# An antibody Fv against a Parcubacteria ATP synthase delta/epsilon domain

The target is a Parcubacteria group protein containing the N-terminal domain of the ATP synthase F1 delta/epsilon subunit. The site lies mostly on its strands and includes a short loop.

Target sequence: MLRLIVAQVDKTLFEGEITQVTCPGEMGDLTVLSHHAPLVTPLRAGELKIVDHEGVETYIKVTGGILEVGSNTATILL

Starting Fv: VH: QVKLVQSGAEVKKPGASVKVSCKASGYTFTDYDIAWVRQAPGQGLEWIGEIDPEDGDTNYAQKFQGRATMTADTSTSTVYMELSSLRSEDTAVYYCARVYDDGYYLYVWGQGTTVTVSS VL: DIQMTQSPSSLSASVGDRVTITCQASQDNGAYANWYQQKPGKAPKLLIYYNQARLSGVPSRFSGSGSGTDYTFTISSLQPEDIATYYCQQYDNNPWTFGGGTKVEIK

Here is the predicted structure of the unmutated complex.
């Protein structure tokens, strides 16, 4: 499982355990699963696609931000 | 596939009680609360309460405190909602819905149970 | 209990119009709004949760935003299939309360 946090200043937009998140990176979309190698990358405008453990898919619009991937965590600061 | 199936329509007289069932399938029954929401004819949605099937803990809207009783049977994966001392204004469609723990939102709903209270 | 004041109670708009529905909570509680669509004879359908998270299968013309006491739901280009009643729901305090609903019609 992957712990996802999507936040902006003083407000969490999403927090939970997921199976994957697909993010609009500047070099193209990238998908983060559990055990993904560490990285930090800027995001372009687009949508996050989140998939939970039951396969429920959710979209969150973003105008940019920073993706940080760590030990089974992904943090997206908008 | 996550699914909630409710018992059939009921016709009751004022002063009686009604017990509506909600059978869950397609997931681990004890992992999620079940909420009950009703809708009177031509009216909006009204939250009644919820039950945690793991330990039977309940939480009721103040309006229904003392009249609503929710129980869970883990052996049949079924939640029950009983409403006592029925009045004509309790005429409504009663829905169960699974409460998601990461947002407290109602994504999976039962089909609804029509309860009619008439003299 | 927190009251959710939803407005308007009804509206009529043309296909292609931008439709905006608002909900106002009686207290600033740091809550999130969920938005449901309901068609006659059907259970409500969740469209948006956490103010802005849109479920797959819900068209991208539906969106939400808000903070504090003020929450907004928008249909960017109204379609004939969007005729329904829309409800906000806040999650923060017990009980969880619904707005009074907004009936959307095509004129």
């Amino acid at each position: 499982m992957l712990r996802l946090i999507v936040a902006q200043v003083d407000k969490t937009l999403f927090e939970g355990e997921i199976t994957q998140v697909t993010c609009p990176g500047e070099m193209g979309d990238l998908t983060v699963l559990s055990h993904h190698a560490p990285l930090v990358t800027p995001l372009r405008a687009g949508e996050l696609k989140i998939v939970d453990h039951e396969g429920v898919e959710t979209y969150i619009k973003v105008t940019g931000g920073i993706l940080e991937v760590g030990s089974n965590t992904a943090t997206i600061l908008l | 596939q996550v699914k909630l199936v409710q018992s059939g329509a009921e016709v009751k007289k004022p002063g009686a009680s009604v017990k509506v069932s909600c059978k869950a399938s397609g997931y681990t029954f004890t992992d999620y609360d079940i909420a009950w929401v009703r809708q009177a004819p031509g009216q909006g949605l009204e939250w009644i309460g919820e039950i945690d099937p793991e330990d039977g803990d309940t939480n009721y809207a103040q309006k229904f405190q003392g009249r609503a009783t929710m129980t869970a049977d883990t052996s049949t994966s079924t939640v029950y909602m009983e409403l006592s001392s029925l009045r004509s204004e309790d005429t409504a469609v009663y829905y169960c819905a699974r409460v998601y723990d990461d947002g407290y939102y109602l994504y999976v709903w039962g089909q609804g149970t029509t309860v009619t209270v008439s003299s | 209990d927190i009251q959710m004041t939803q407005s308007p109670s009804s509206l009529s708009a043309s296909v292609g119009d931008r439709v905006t529905i608002t909900c106002q909570a009686s207290q600033d509680n740091g809550a999130y709004a969920n938005w449901y669509q309901q068609k006659p004879g059907k259970a409500p359908k969740l469209l948006i949760y956490y103010n802005q998270a849109r479920l797959s299968g819900v068209p991208s013309r539906f969106s939400g935003s808000g903070s504090g006491t003020d929450y907004t739901f928008t249909i960017s280009s109204l379609q004939p299939e969007d005729i329904a009643t829309y409800y906000c729901q806040q999650y923060d305090n017990n009980p969880w309360t619904f707005g009074g609903g907004t009936k959307v019609e095509i004129k």

All structures and binding outcomes here come from computation, and none has been measured. Binder residues are marked VH or VL and numbered sequentially along each chain, not by an antibody scheme. Each variant is made from the reference, the best design so far, and compared with it.

## The VH loops and VL CDR-L2

VH L106M changes a CDR-H3 leucine that has no stable contact with the target. In this variant, the predicted interaction is greatly weakened, and no reliable binding pose emerges. Contacts do not explain the loss, although the branched leucine may help hold the loop in shape.

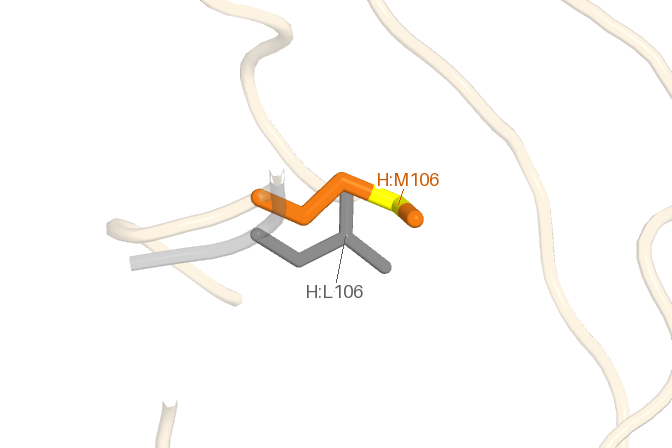
VH L106M has no target residue near enough to draw; close-ups show old side chains in gray, new ones in orange and target residues in blue. Throughout, dashed lines are the polar contacts of just the one model drawn; only those that persist from model to model count as bonds in the text.

VH D52N+D102K replaces two aspartates, in CDR-H2 and CDR-H3, neither in steady contact with the target. Following these mutations, predicted binding is reduced. VH Asn52 stays unengaged, while VH Lys102 lies near target Arg3. Repulsion between these positive charges may outweigh new VL contacts with target Lys11, Leu13 and Lys61.

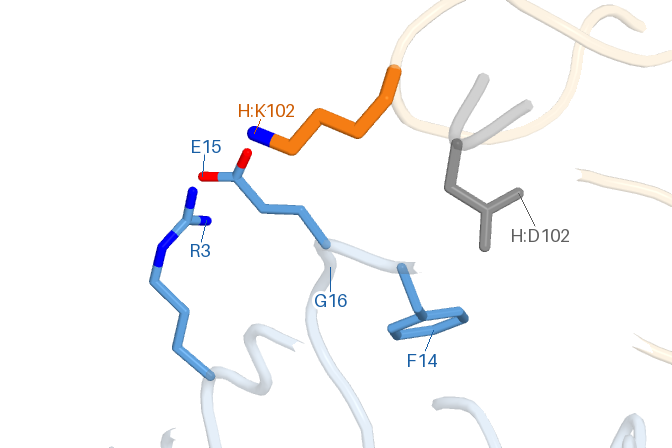
VH D102K is shown with target Arg3, Phe14, Glu15 and Gly16.

VL R54F replaces a CDR-L2 arginine that forms a salt bridge with target Glu47, rests against target Tyr59 and shares a backbone hydrogen bond with it. The effect on modelled binding is strongly negative, and the Fv cannot be placed with confidence. Phenylalanine cannot pair with glutamate, which suggests that the salt bridge helps anchor this loop.

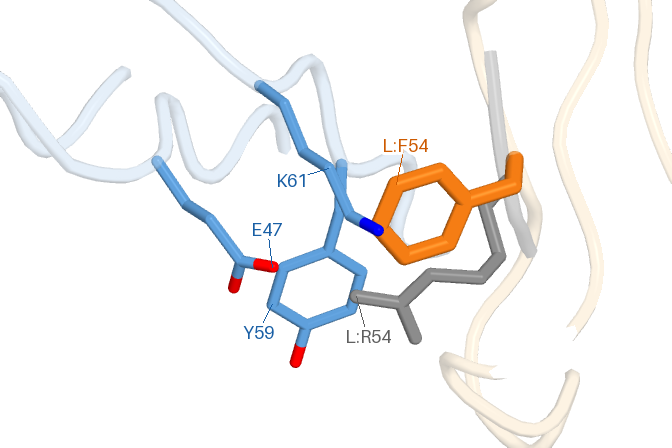
VL R54F is shown with target Glu47, Tyr59 and Lys61.

VH D102Y + VL Y50K changes a non-contacting CDR-H3 aspartate and a CDR-L2 tyrosine that lies against target Phe14. Predicted engagement is comparable to the reference, which stays unchanged. VH Tyr102 finds no partner, VL Lys50 packs against target Leu13, and the VL Ala31 backbone gains a hydrogen bond to target Lys11. The new contacts may simply offset the lost aromatic packing.

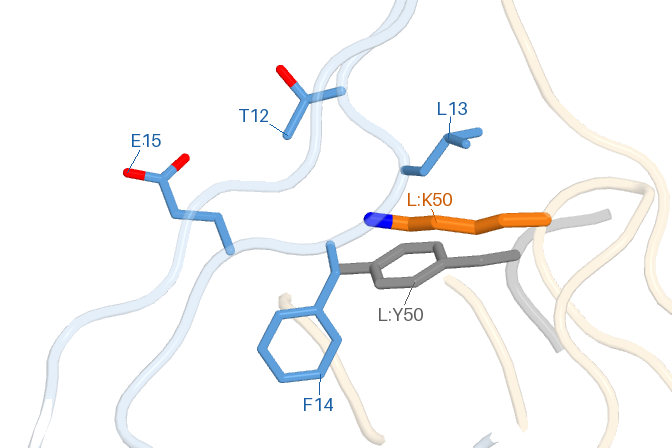
VL Y50K is shown with target Thr12, Leu13, Phe14 and Glu15.

## CDR-H1, CDR-H3 and the target's loop

VH Y100R replaces a CDR-H3 tyrosine that only grazes target Glu54. In this variant, the computed interaction is preserved, and the mutation is not adopted. VH Arg100 forms a salt bridge with target Asp52, and the VL Ala31 backbone again bonds to target Lys11. One salt bridge may only just repay the cost of stripping water from its charges.

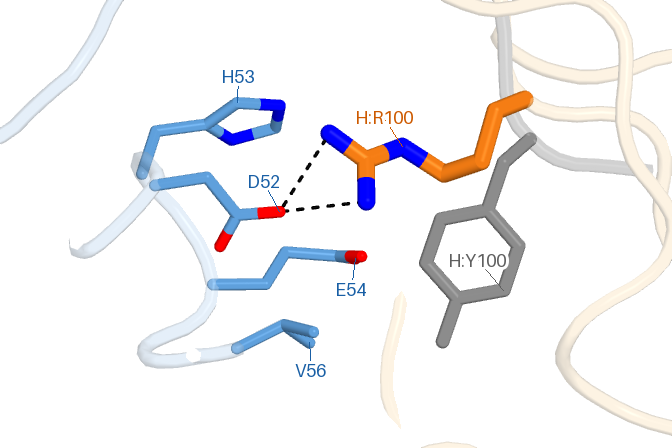
VH Y100R is shown with target Asp52, His53, Glu54 and Val56.

VH D102K alone reverses the charge at a position with no steady contact. Following this mutation, predicted binding is reduced. The lysine again sits near target Arg3. Since neutral tyrosine was tolerated here in a paired variant, repulsion is a likelier cause than loss of the aspartate.

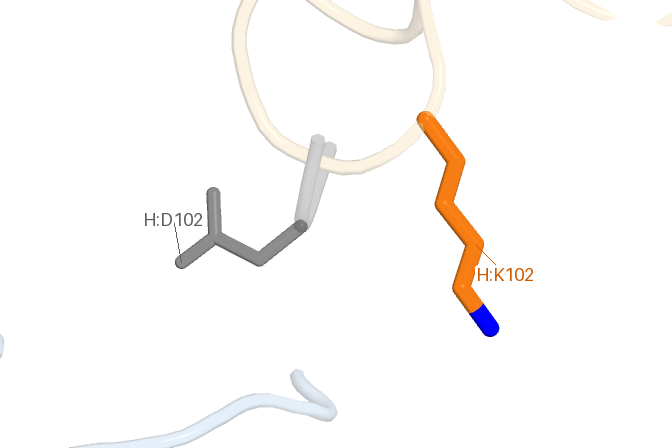
VH D102K is shown with the old binder laid onto the new pose and no target residue in drawing range.

VH Y32R replaces the CDR-H1 tyrosine that hydrogen-bonds to target His53. Its effect on predicted binding is negative, with no dependable pose. An aromatic ring may fit here better than a long, flexible cation, even with target Glu54 nearby.

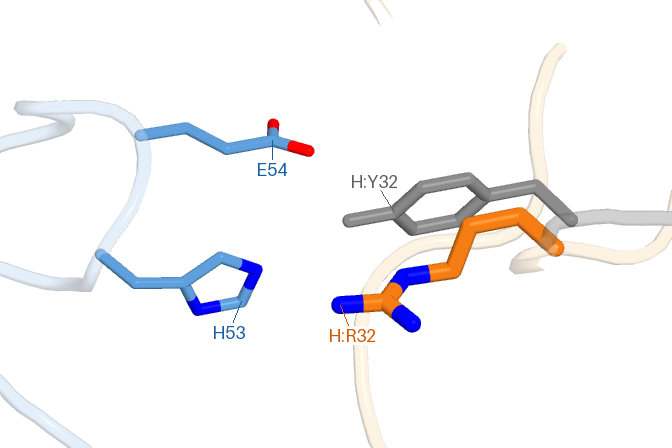
VH Y32R is shown with target His53 and Glu54.

## Around target Val56, Ile60 and Phe14

VH Y107L + VL A53V alters two packing residues: the CDR-H3 tyrosine touches target Val56, and the CDR-L2 alanine touches target Ile60. Modelled engagement falls far below the reference, and the pose is uncertain. Valine might crowd the target strand, but this variant cannot separate the two mutations.

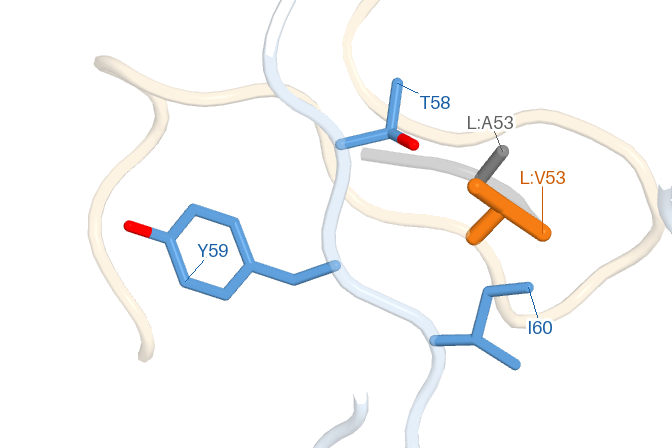
VL A53V is shown with target Thr58, Tyr59 and Ile60.

VH Y105I+Y107L removes two CDR-H3 rings, the first without a lasting contact and the second against target Val56. In this variant, the predicted interaction is weakened. VH Leu107 still meets Val56, VH Ile105 remains unengaged, and VH Tyr32 gains a hydrogen bond to target Glu54. These contacts do not account for the decline; VH Tyr105 may support the loop.

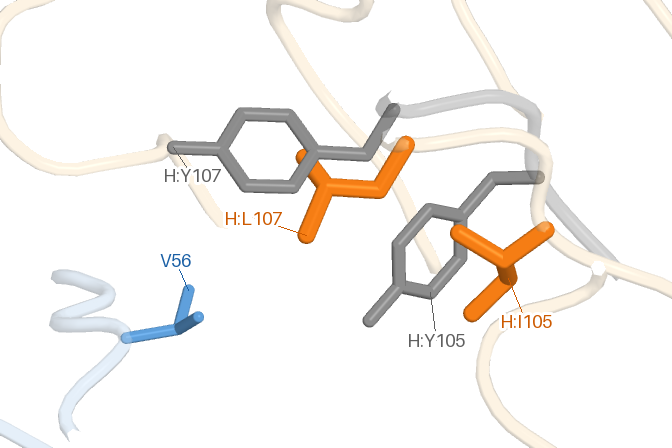
VH Y105I+Y107L is shown with target Val56.

VH Y100R+G103Y replaces the tyrosine that brushes target Glu54 and a CDR-H3 glycine with no stable contact. Following these mutations, predicted binding is enhanced, and this variant becomes the reference. VH Arg100 now bridges both target Asp52 and Glu54, while VH Tyr103 packs against target Phe14. Hydrogen bonds also form from VH Tyr32 to target Glu54 and from VL Gln52 to the target Leu13 backbone. Because Y100R alone was neutral, the added ring probably makes the difference, by covering a hydrophobic surface and perhaps by positioning the arginine.

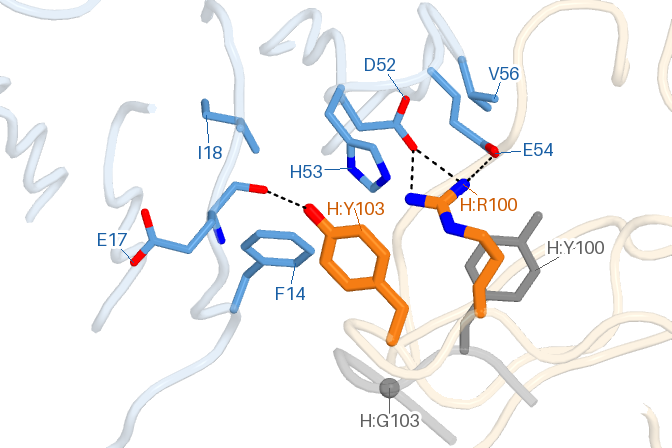
VH Y100R+G103Y is shown with target residues including Phe14, Asp52 and Glu54.

VH Y107L, now made singly on this reference, shortens the side chain resting on target Val56. The effect on computed binding is positive, and the mutation is carried forward. Leucine keeps that contact, and VH Arg100 gains packing against target Glu54. A compact aliphatic group may let the loop settle better. The earlier losses involving Y107L may therefore reflect its partner mutations or the different background.

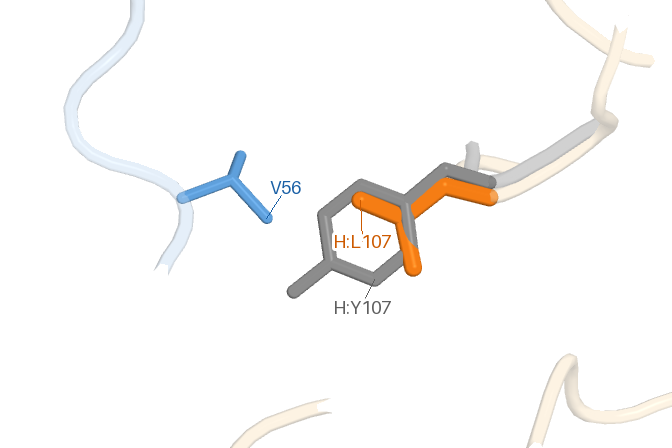
VH Y107L is shown with target Val56.

VH Y32F+Y103F removes two hydroxyls. VH Tyr32 hydrogen-bonds to and leans on target Glu54, and VH Tyr103 contacts target Phe14. Predicted engagement is similar to the reference, which is retained. VH Phe32 still lies against Glu54 without the hydrogen bond, VH Phe103 touches target Phe14 and Gly16, and VH Arg100 loses its packing with Glu54. The rings seem to matter more than their hydroxyls.

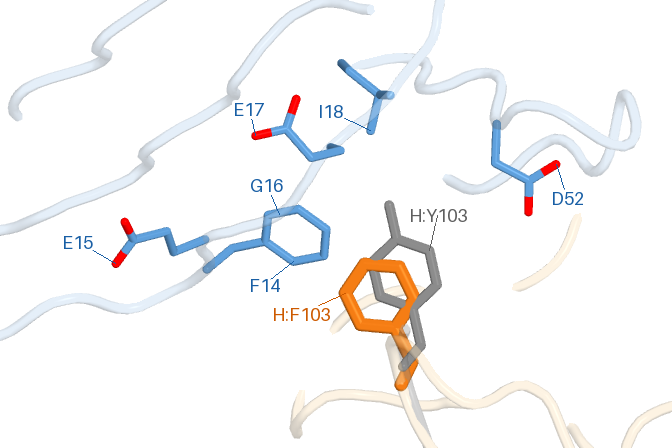
VH Y103F is shown with target residues including Phe14 and Gly16.

## The VL loops and VH position 103

VL D92Y replaces a CDR-L3 aspartate with no persistent target contact. In this variant, the modelled interaction is weakened. The tyrosine is also unengaged, and VL Tyr50 gains packing against target Glu15, so the contacts leave the loss unexplained.

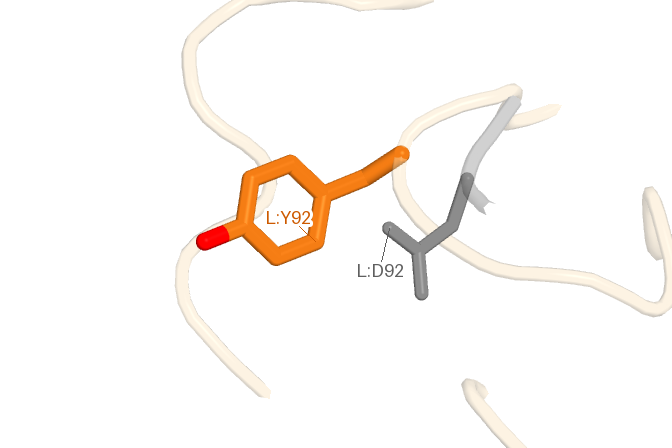
VL D92Y is shown with no target residue near enough to draw.

VH Y103G + VL W96M removes the ring on target Phe14 and a non-contacting CDR-L3 tryptophan. Following these mutations, predicted binding is reduced. Neither new residue engages the target. VH Tyr32 loses its hydrogen bond to target Glu54, VH Arg100 its packing there, and VL Tyr50 its bond to the target Glu15 backbone. Meanwhile VL Tyr32 picks up target Lys11 and Thr12, and VL Tyr49 reaches Phe14. This fits a useful role for the VH ring, although W96M may contribute.

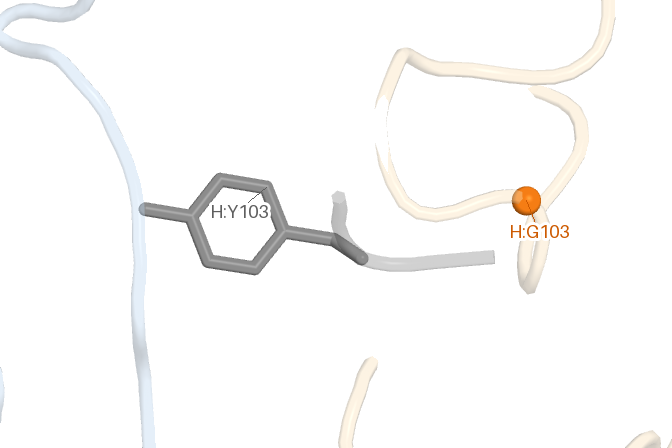
VH Y103G is shown with the old binder laid onto the new pose and no target residue in drawing range.

VH Y103F + VL R54K changes the tyrosine on target Phe14 and the arginine that engages target Glu47 and Tyr59. The effect on predicted binding is negative. VH Phe103 touches target Phe14 and Gly16, while VL Lys54 keeps only the backbone bond to Tyr59. As Y103F was tolerated in another pair, R54K is the likelier cause: lysine keeps the charge but lacks arginine's reach and flat guanidinium group.

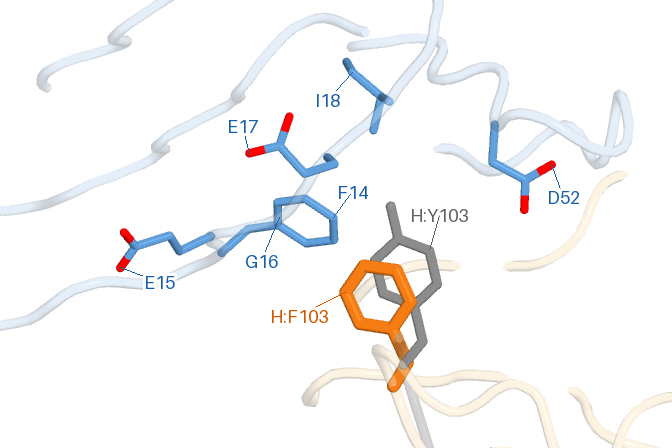
VH Y103F is shown with target residues including Phe14, Gly16 and Asp52.

VL N51D puts a negative charge on a CDR-L2 position with no steady contact. Predicted engagement improves over the reference, and the mutation is kept. VL Asp51 makes no stable contact either, and packing is lost between VH Arg100 and target Glu54 and between VL Leu55 and target Thr58. The contacts do not explain the gain; longer-range attraction to target Lys11 is one possibility.

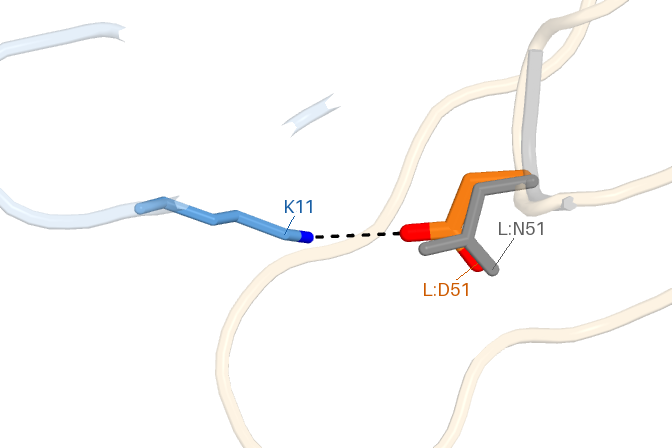
VL N51D is shown with target Lys11.

## The whole interface

The best design carries VH Y100R+G103Y+Y107L and VL N51D. It is predicted to bind far better than the starting Fv, with a confidently modelled interface.

Final Fv: VH: QVKLVQSGAEVKKPGASVKVSCKASGYTFTDYDIAWVRQAPGQGLEWIGEIDPEDGDTNYAQKFQGRATMTADTSTSTVYMELSSLRSEDTAVYYCARVRDDYYYLLVWGQGTTVTVSS VL: DIQMTQSPSSLSASVGDRVTITCQASQDNGAYANWYQQKPGKAPKLLIYYDQARLSGVPSRFSGSGSGTDYTFTISSLQPEDIATYYCQQYDNNPWTFGGGTKVEIK

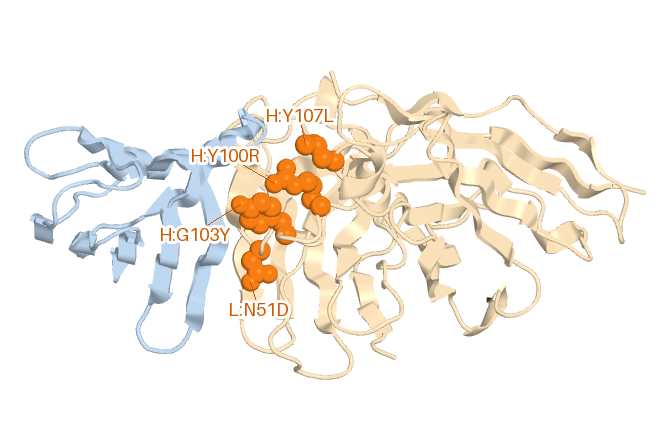
The final complex shows the target in pale blue, the binder in pale orange and the mutated side chains as orange spheres.

The predictions favor a CDR-L2 lying along the target strand, with VL Arg54 and Ser56 making backbone bonds to target Tyr59 and Glu57, and that arginine pairing with target Glu47. At the acidic patch, they favor VH Arg98 against target Glu54 and VH Arg100 against both target Asp52 and Glu54, with an aromatic ring at VH 32 alongside. Target Phe14 is best covered by tyrosine or phenylalanine at VH 103, joined by VL Tyr49 and Tyr50. In this setting, leucine at VH 107 suits target Val56, and aspartate is preferred at VL 51.

The predictions disfavor lysine at VH 102, arginine at VH 32 and replacement of VL Arg54. They also argue for care at VH Leu106 and VL Asp92, where mutations lower expected binding even though neither residue steadily touches the target.